User: The target is a DUF6876 domain-containing protein from Arsenicibacter rosenii: MTPAEKADHLTKELRRFTGTVTWFRHILFPKYLYTEGVRFLAEEAEAYWLIEMIFAFQTKPVIRNAGYFQAWDLIVHDNKTATLTCENGNCDLVFTHHLTFTDFPLPKVKMFFIHDTLLLTSEY

The starting antibody Fv, numbered sequentially along each chain (H: heavy, L: light, target residues unprefixed), is: VH: EVQLQQFGAELVKPGASVKISCKASGYTFTSDWMDWVKQSHGKSLEWIGDIDPDDGGTVYNQKFKGKATLTVDKSSSTAYMELRSLTSEDTAIYYCARSNVVVMPHWGQGTSVTVSS VL: DIVMTQSPSSLSVSAGEKVTMSCKSSQSINERLERFRFFAWYQQKPGQPPKLLISGISYRKSGVPDRFTGSGSGTDFTLTISSVQAEDLAVYYCQNKFKKISTFGAGTKLELK

The two are predicted to dock like this:
């Protein structure tokens, strides 16, 4: 499967996750959960690093003070750098992290972190 | 700085259609939803629907199914709403708003649509 | 469909007074992910679009003065202005989102005597 075919396949499959009935606990961050859609993303895009990074950032005061709702947005740039941002529930930008390189197969992905649970926006 | 540009006025005849635009800047257009809200003069806000600019997926308030059609043009970062079969009850200000699926923190200035015989 | 009922429809107060306005939803959201605080307050001044004040029941957007507080649970939600200023004259709308459908209340108009 070519990189373009993989990206197209992932995009189509991710849209099928419109809710979750099972929640998964991360062994390194046992108080946090993630959904069926997030697990699919992590496995198929080799992106456990993204989930783990978001969970690790929860120790930062600016992230803890974001309140009840966080929107995490990963934008992959044409030069294979990326920008990961966190907005609070009022869309105030509270955190930006730059990645000097990623081979993440999609140009972007957005996830919500609500009640210690990471989910795809389509699963909301 | 997030900006949502709307043109201020449209005068249209009953039975016609109108397509109004909302040009976004200051954020990644495909990362958030675009919502549309109707406000008749002196009246409350009515949510029309939203569109995901990434895939064009829409959710409509049942009241506006068949009346409103939401579309986007990713290349110009512009959202559109078409209103068809216009009547005097469609006379209102129509806002676009960026949303995080939960709330609408950024709004356009609105387009005033007047339906007059 | 969820109905958002705001009361009172209007308030007339003197500058510096405390005001409280109410919003009631017709249903409580009990779905696990959807019961998370999709409740917000907006302020609309004449000739302007609505402005988000508070999301998540009680979380003020940056730049919103401390005199605005939101509270509530279940179906009953309250916006309080501890000391009304002249610039607070507006219509205040509540908003809920349930099963991907957004619903606004009819608004509470705040006027100075």
């Amino acid at each position: 499967m070519t990189p373009a075919e993989k990206a197209d396949h992932l995009t189509k499959e991710l849209r099928r996750f419109t809710g979750t009935v099972t929640w998964f606990r991360h062994i390194l961050f046992p108080k946090y959960l993630y959904t069926e859609g997030v697990r699919f993303l992590a496995e198929e895009a080799e992106a456990y690093w993204l989930i783990e990074m978001i969970f690790a950032f929860q120790t930062k005061p600016v992230i803890r003070n974001a309140g009840y709702f966080q929107a995490w947005d990963l934008i992959v740039h044409d030069n294979k750098t990326a920008t990961l941002t966190c907005e609070n529930g009022n869309c105030d930008l509270v955190f930006t992290h730059h990645l000097t390189f990623t081979d993440f197969p999609l140009p972007k992905v957005k996830m919500f972190f609500i009640h210690d649970t990471l989910l795809l926006t389509s699963e909301y | 700085e997030v900006q949502l540009q709307q043109f201020g006025a449209e005068l249209v005849k009953p039975g016609a259609s109108v397509k109004i635009s909302c040009k976004a800047s200051g954020y990644t257009f495909t990362s958030d939803w675009m919502d549309w809200v109707k406000q008749s003069h002196g009246k409350s806000l009515e949510w029309i629907g939203d569109i995901d600019p990434d895939d064009g997926g829409t959710v409509y308030n049942q009241k506006f199914k068949g009346k409103a059609t939401l579309t986007v043009d990713k290349s110009s970062s512009t959202a559109y709403m078409e209103l068809r079969s216009l009547t005097s009850e469609d006379t209102a200000i129509y806002y676009c708003a960026r949303s995080n699926v939960v709330v609408m923190p950024h709004w356009g200035q609105g387009t005033s649509v007047t339906v007059s015989s | 469909d969820i109905v958002m009922t705001q009361s009172p429809s209007s308030l007339s107060v003197s500058a510096g007074e405390k005001v409280t306005m109410s919003c009631k939803s017709s249903q409580s959201i009990n779905e696990r992910l959807e019961r998370f605080r999709f409740f917000a307050w907006y302020q609309q001044k004449p000739g302007q679009p609505p402005k988000l004040l508070i999301s998540g029941i009680s979380y003020r957007k940056s730049g919103v003065p401390d005199r605005f507080t939101g509270s509530g649970s279940g179906t009953d939600f309250t916006l309080t202005i501890s000391s009304v200023q002249a610039e607070d004259l507006a219509v205040y709308y509540c908003q809920n989102k349930f099963k991907k459908i957004s619903t606004f209340g009819a608004g509470t108009k705040l006027e100075l005597k």

Advisor: All structures and binding effects here are computed predictions, not laboratory measurements.

User: What does H:D52→Y do?

Advisor: H:D52, in CDR-H2, has no stable target contact. The mutant is a better predicted binder and becomes the current lead. The tyrosine finds no stable partner either. Elsewhere, H:W33 gains packing against F112, while the H:S31–D73 hydrogen bond and H:D55–R15 salt bridge disappear, so the benefit may be indirect.

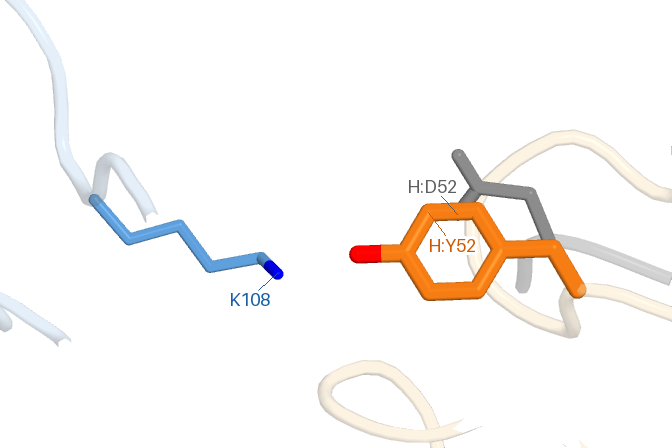
H:D52→Y near K108, with the old side chain gray, the new one orange and target residues blue. Throughout, dashed lines are the polar contacts of just the one model drawn; only those that persist from model to model count as bonds in the text.

User: And H:D32→H?

Advisor: This CDR-H1 aspartate pairs with K110 but sits near the similarly charged E87. Predicted binding is essentially unchanged, so the current lead stays. Histidine only grazes both residues, perhaps removing an attraction and a repulsion together.

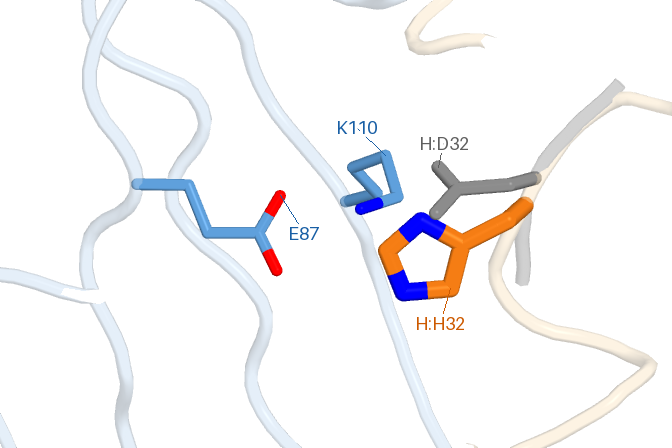
H:D32→H beside E87 and K110.

User: What about L:S62→I?

Advisor: L:S62, in CDR-L2, rests against D92 and hydrogen-bonds to it through the binder's backbone. The predicted effect is neutral, and serine stays. Isoleucine preserves both contacts, which apparently depend little on the side chain.

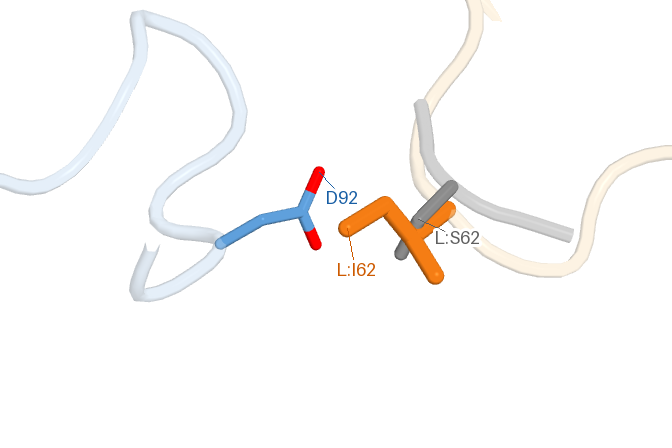
L:S62→I beside D92.

User: How does H:N100→R + L:F38→I + L:G56→N + L:Y59→M fare?

Advisor: H:N100, in CDR-H3, contacts F69 and C91 and hydrogen-bonds to the G89 backbone. L:F38, in CDR-L1, nestles among Y68, F69, I114 and Y124. In CDR-L2, the backbones of L:G56 and L:Y59 bond to Y68 and N90 respectively, and L:Y59 lies against G67 and Y68.

This mutant is predicted to bind far worse and is dropped. It has no reliable placement on the target. Crowding and lost aromatic packing are plausible causes, but no single replacement can be blamed.

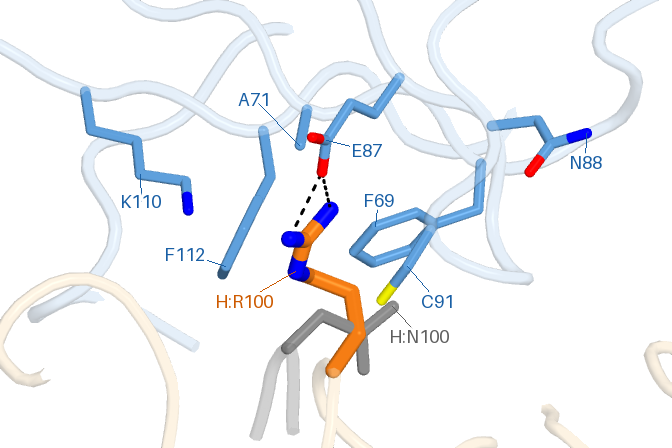
H:N100→R amid F69, E87, C91, K110 and F112.

User: What happens with H:P105→A?

Advisor: This CDR-H3 proline leans on C91. Predicted binding is greatly improved, making this the current lead. Alanine still meets C91, and the H:S31–D73 and H:D55–R15 links return. Removing proline's rigid ring may let the loop settle more favorably.

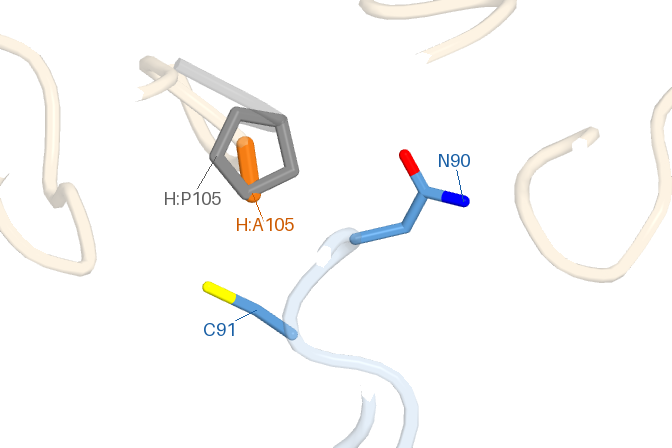
H:P105→A near N90 and C91.

User: And H:W33→T + L:S55→V + L:Y59→T + L:K61→L?

Advisor: H:W33, in CDR-H1, covers F112 and T121. Framework residue L:S55 hydrogen-bonds with Y68, G89 and N90, and L:Y59 contacts G67, Y68 and N90. L:K61, in CDR-L2, bonds to the N90 backbone and forms a salt bridge with D92.

The result is a much poorer predicted binder and is discarded. Its pose is too uncertain to read, though losing two aromatic and two polar side chains probably strips away both packing and hydrogen bonds.

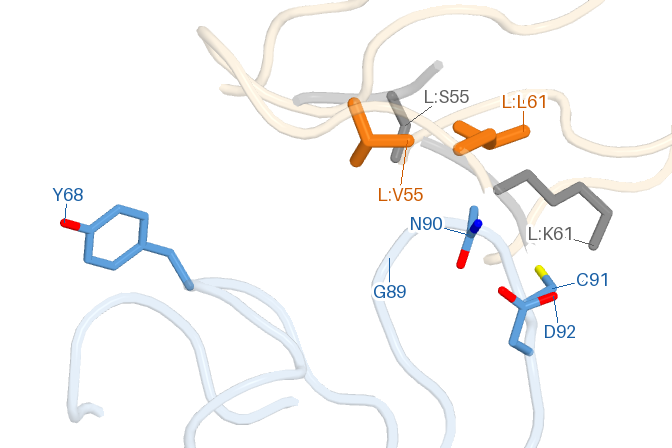
L:S55→V + L:K61→L near Y68, G89, N90 and D92.

User: What about L:S55→L?

Advisor: The serine bonds with Y68, N90 and the G89 backbone. Replacing it is predicted to diminish binding, so it stays. Leucine merely rests against G89, and L:R60 loses its backbone bond to N90. The site seems to suit a small hydroxyl better than hydrophobic bulk.

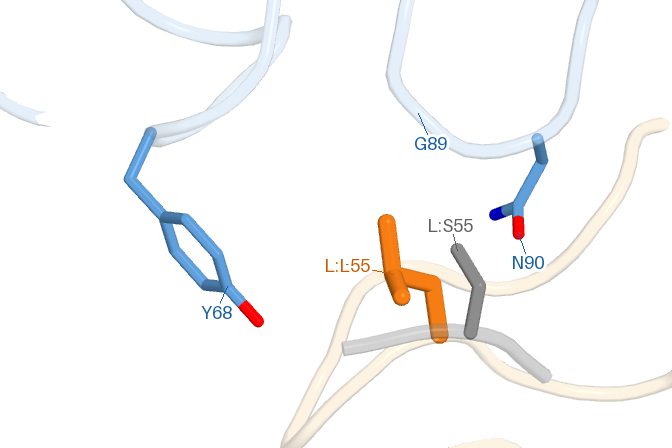
L:S55→L beside Y68, G89 and N90.

User: What does L:E34→D do?

Advisor: This CDR-L1 glutamate just brushes H115. Predicted binding is about the same, and the current lead stands. Aspartate keeps the charge and the marginal contact, although the H:D55–R15 salt bridge is lost.

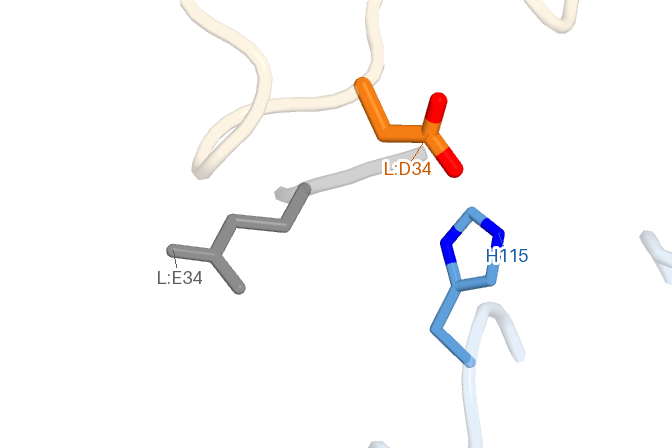
L:E34→D near H115.

User: How about H:T30→S + H:N100→D + L:L33→F + L:S62→R?

Advisor: H:T30, in CDR-H1, bonds to K108 through its backbone, and H:N100 engages F69, G89 and C91. L:L33, in CDR-L1, skims W23, I114 and H115, while L:S62 meets D92.

The predicted effect is strongly negative, so none is kept. H:S30 adds packing with K108, L:F33 with W23 and L119, and L:R62 bonds to the backbone of target L93. H:D100, however, loses the G89 bond. Aspartate lacks asparagine's donor group, making it a suspect, though this mutant does not isolate it.

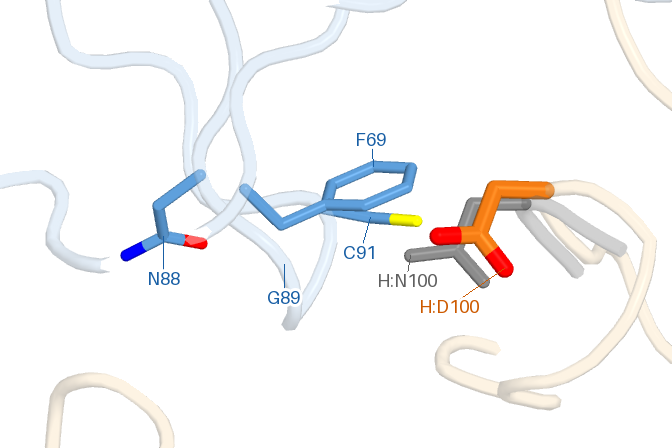
H:N100→D among F69, N88, G89 and C91.

User: And L:R32→N?

Advisor: This CDR-L1 arginine has no consistent target partner. The mutant is predicted to bind about equally well and is not adopted. Asparagine finds no partner either, which probably explains why.

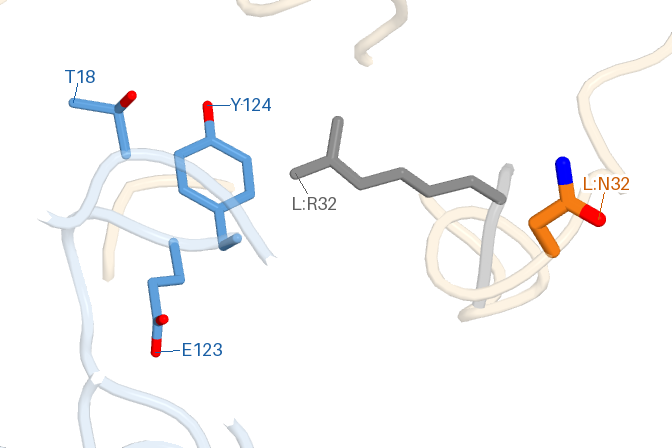
L:R32→N with T18, E123 and Y124.

User: What does L:K61→L do alone?

Advisor: The lysine lies against N90, bonds to its backbone and pairs with D92. Predicted binding is reduced, so lysine stays. Leucine retains only the N90 packing, and contacts shift elsewhere, with L:S55 losing its G89 bond. The charged amine likely matters on this polar loop.

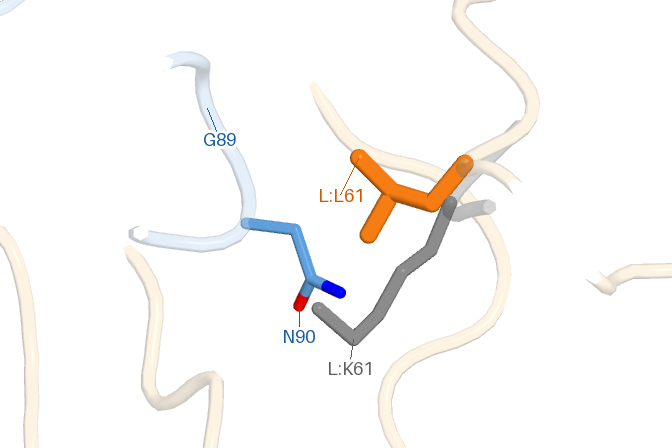
L:K61→L near G89 and N90, with the old binder overlaid on the new pose.

User: What about L:E31→D + L:E34→D + L:F36→H + L:K100→R?

Advisor: In CDR-L1, L:E31 has no stable contact, L:E34 brushes H115, and L:F36 sits against I114, H115 and Y124. L:K100, in CDR-L3, grazes Y124.

The combination is predicted to boost binding and becomes the current lead. L:D34 now hydrogen-bonds to H115, L:D31 and L:H36 lack lasting contacts, and L:R100 still grazes Y124. Among other shifts, L:R32 reaches W23. CDR-L1 may rearrange, but no single replacement earns the credit, and L:E34→D alone makes little difference.

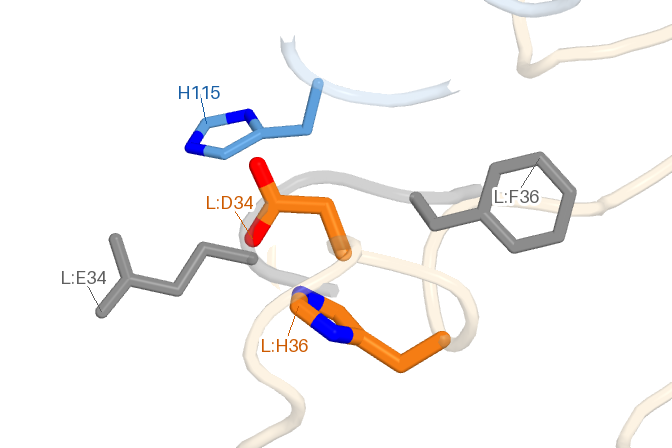
L:F36→H + L:E34→D near H115, with the old binder overlaid on the new pose.

User: And H:D32→H + H:Y52→D + L:N30→T + L:R37→H?

Advisor: H:D32 pairs with K110 near E87, and H:Y52 skims K108 and T121. Neither CDR-L1 residue has a steady partner.

Predicted binding is sharply reduced, leaving the current lead in place. H:H32 bonds to E87 without the K110 salt bridge, L:H37 brushes Y68, and the other two hold no contacts. Undoing the helpful H:D52→Y may contribute, but the contacts do not explain so large a drop.

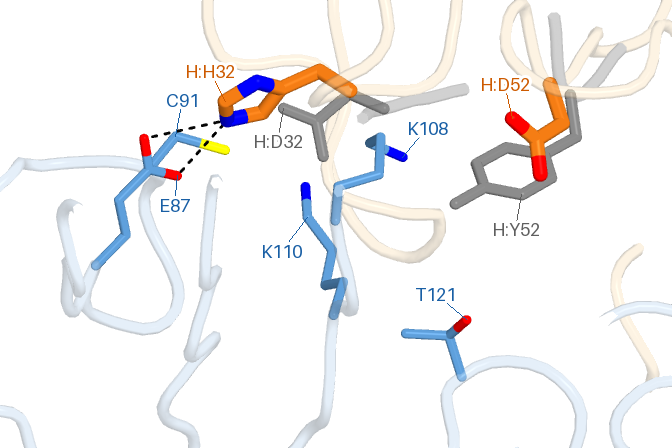
H:D32→H + H:Y52→D with E87, K108, K110 and T121.

User: What happens with H:M34→I?

Advisor: This CDR-H1 methionine makes no sustained target contact. Predicted binding is effectively unchanged, so it stays. Isoleucine also leaves the target unengaged, presumably giving it little influence.

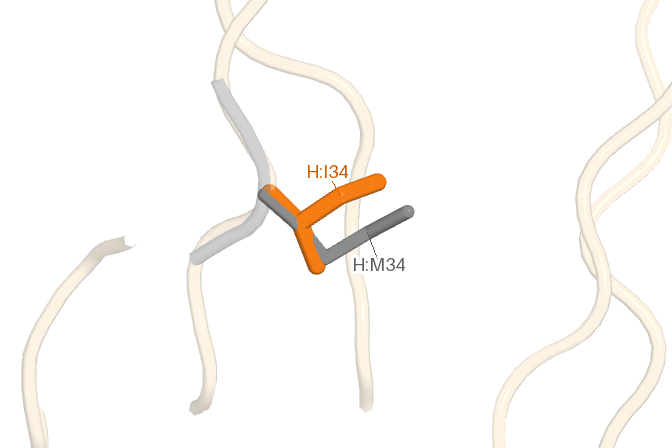
H:M34→I, with no target residue close enough to draw.

User: How does H:V103→A + L:R32→G + L:F38→T + L:R100→Q fare?

Advisor: H:V103, in CDR-H3, lightly touches Y68, G89 and N90. L:R32 rests on W23, L:F38 contacts Y68, F69, I114 and Y124, and L:R100 grazes Y124.

This is a poorer predicted binder and is set aside. H:A103 only brushes G89, and all three light-chain positions lose their contacts. Losing the L:F38 ring is a plausible cause, though it is never replaced alone.

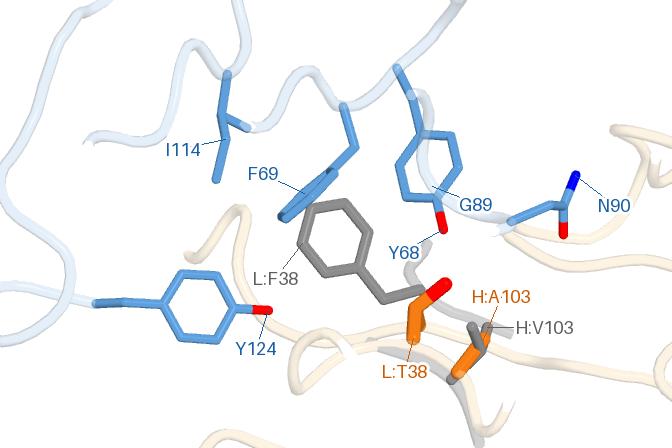
L:F38→T + H:V103→A with Y68, F69, G89, N90, I114 and Y124.

User: Which design comes out best?

Advisor: The one carrying H:D52→Y + H:P105→A + L:E31→D + L:E34→D + L:F36→H + L:K100→R. It is predicted to bind far better than the start, with a confidently modelled interface: VH: EVQLQQFGAELVKPGASVKISCKASGYTFTSDWMDWVKQSHGKSLEWIGDIYPDDGGTVYNQKFKGKATLTVDKSSSTAYMELRSLTSEDTAIYYCARSNVVVMAHWGQGTSVTVSS VL: DIVMTQSPSSLSVSAGEKVTMSCKSSQSINDRLDRHRFFAWYQQKPGQPPKLLISGISYRKSGVPDRFTGSGSGTDFTLTISSVQAEDLAVYYCQNKFKRISTFGAGTKLELK

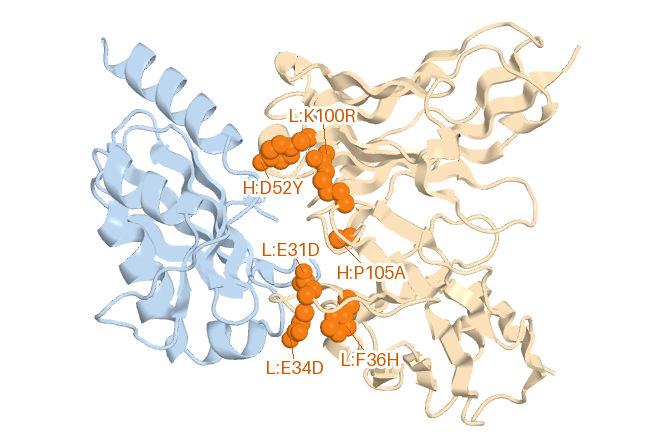
The final complex, with the target pale blue, the binder pale orange and changed side chains as orange spheres.

User: What does this target want from a binder?

Advisor: The predictions favor polar partners for Y68 and the G89–D92 loop: a small hydroxyl at L:55 and a positive charge at L:61, with leucine disfavored at both. They also favor alanine over proline at H:105 and tyrosine over aspartate at H:52, possibly through loop shape.

Less certainly, since the evidence comes from combined replacements, they favor a neutral hydrogen-bond donor at H:100 and aromatics at H:33, L:38 and L:59, facing Y68, F69, F112 and Y124. In the modelled complex, acidic H:D54 and H:D55 meet the R15 and K108 patch, while H:R98 pairs with E87.

H:32, H:34, L:32, L:34 and L:62 each tolerate the single replacement tried. What the predictions discourage is shrinking the central aromatics or trading hydrogen bonds around N90 for hydrophobic bulk.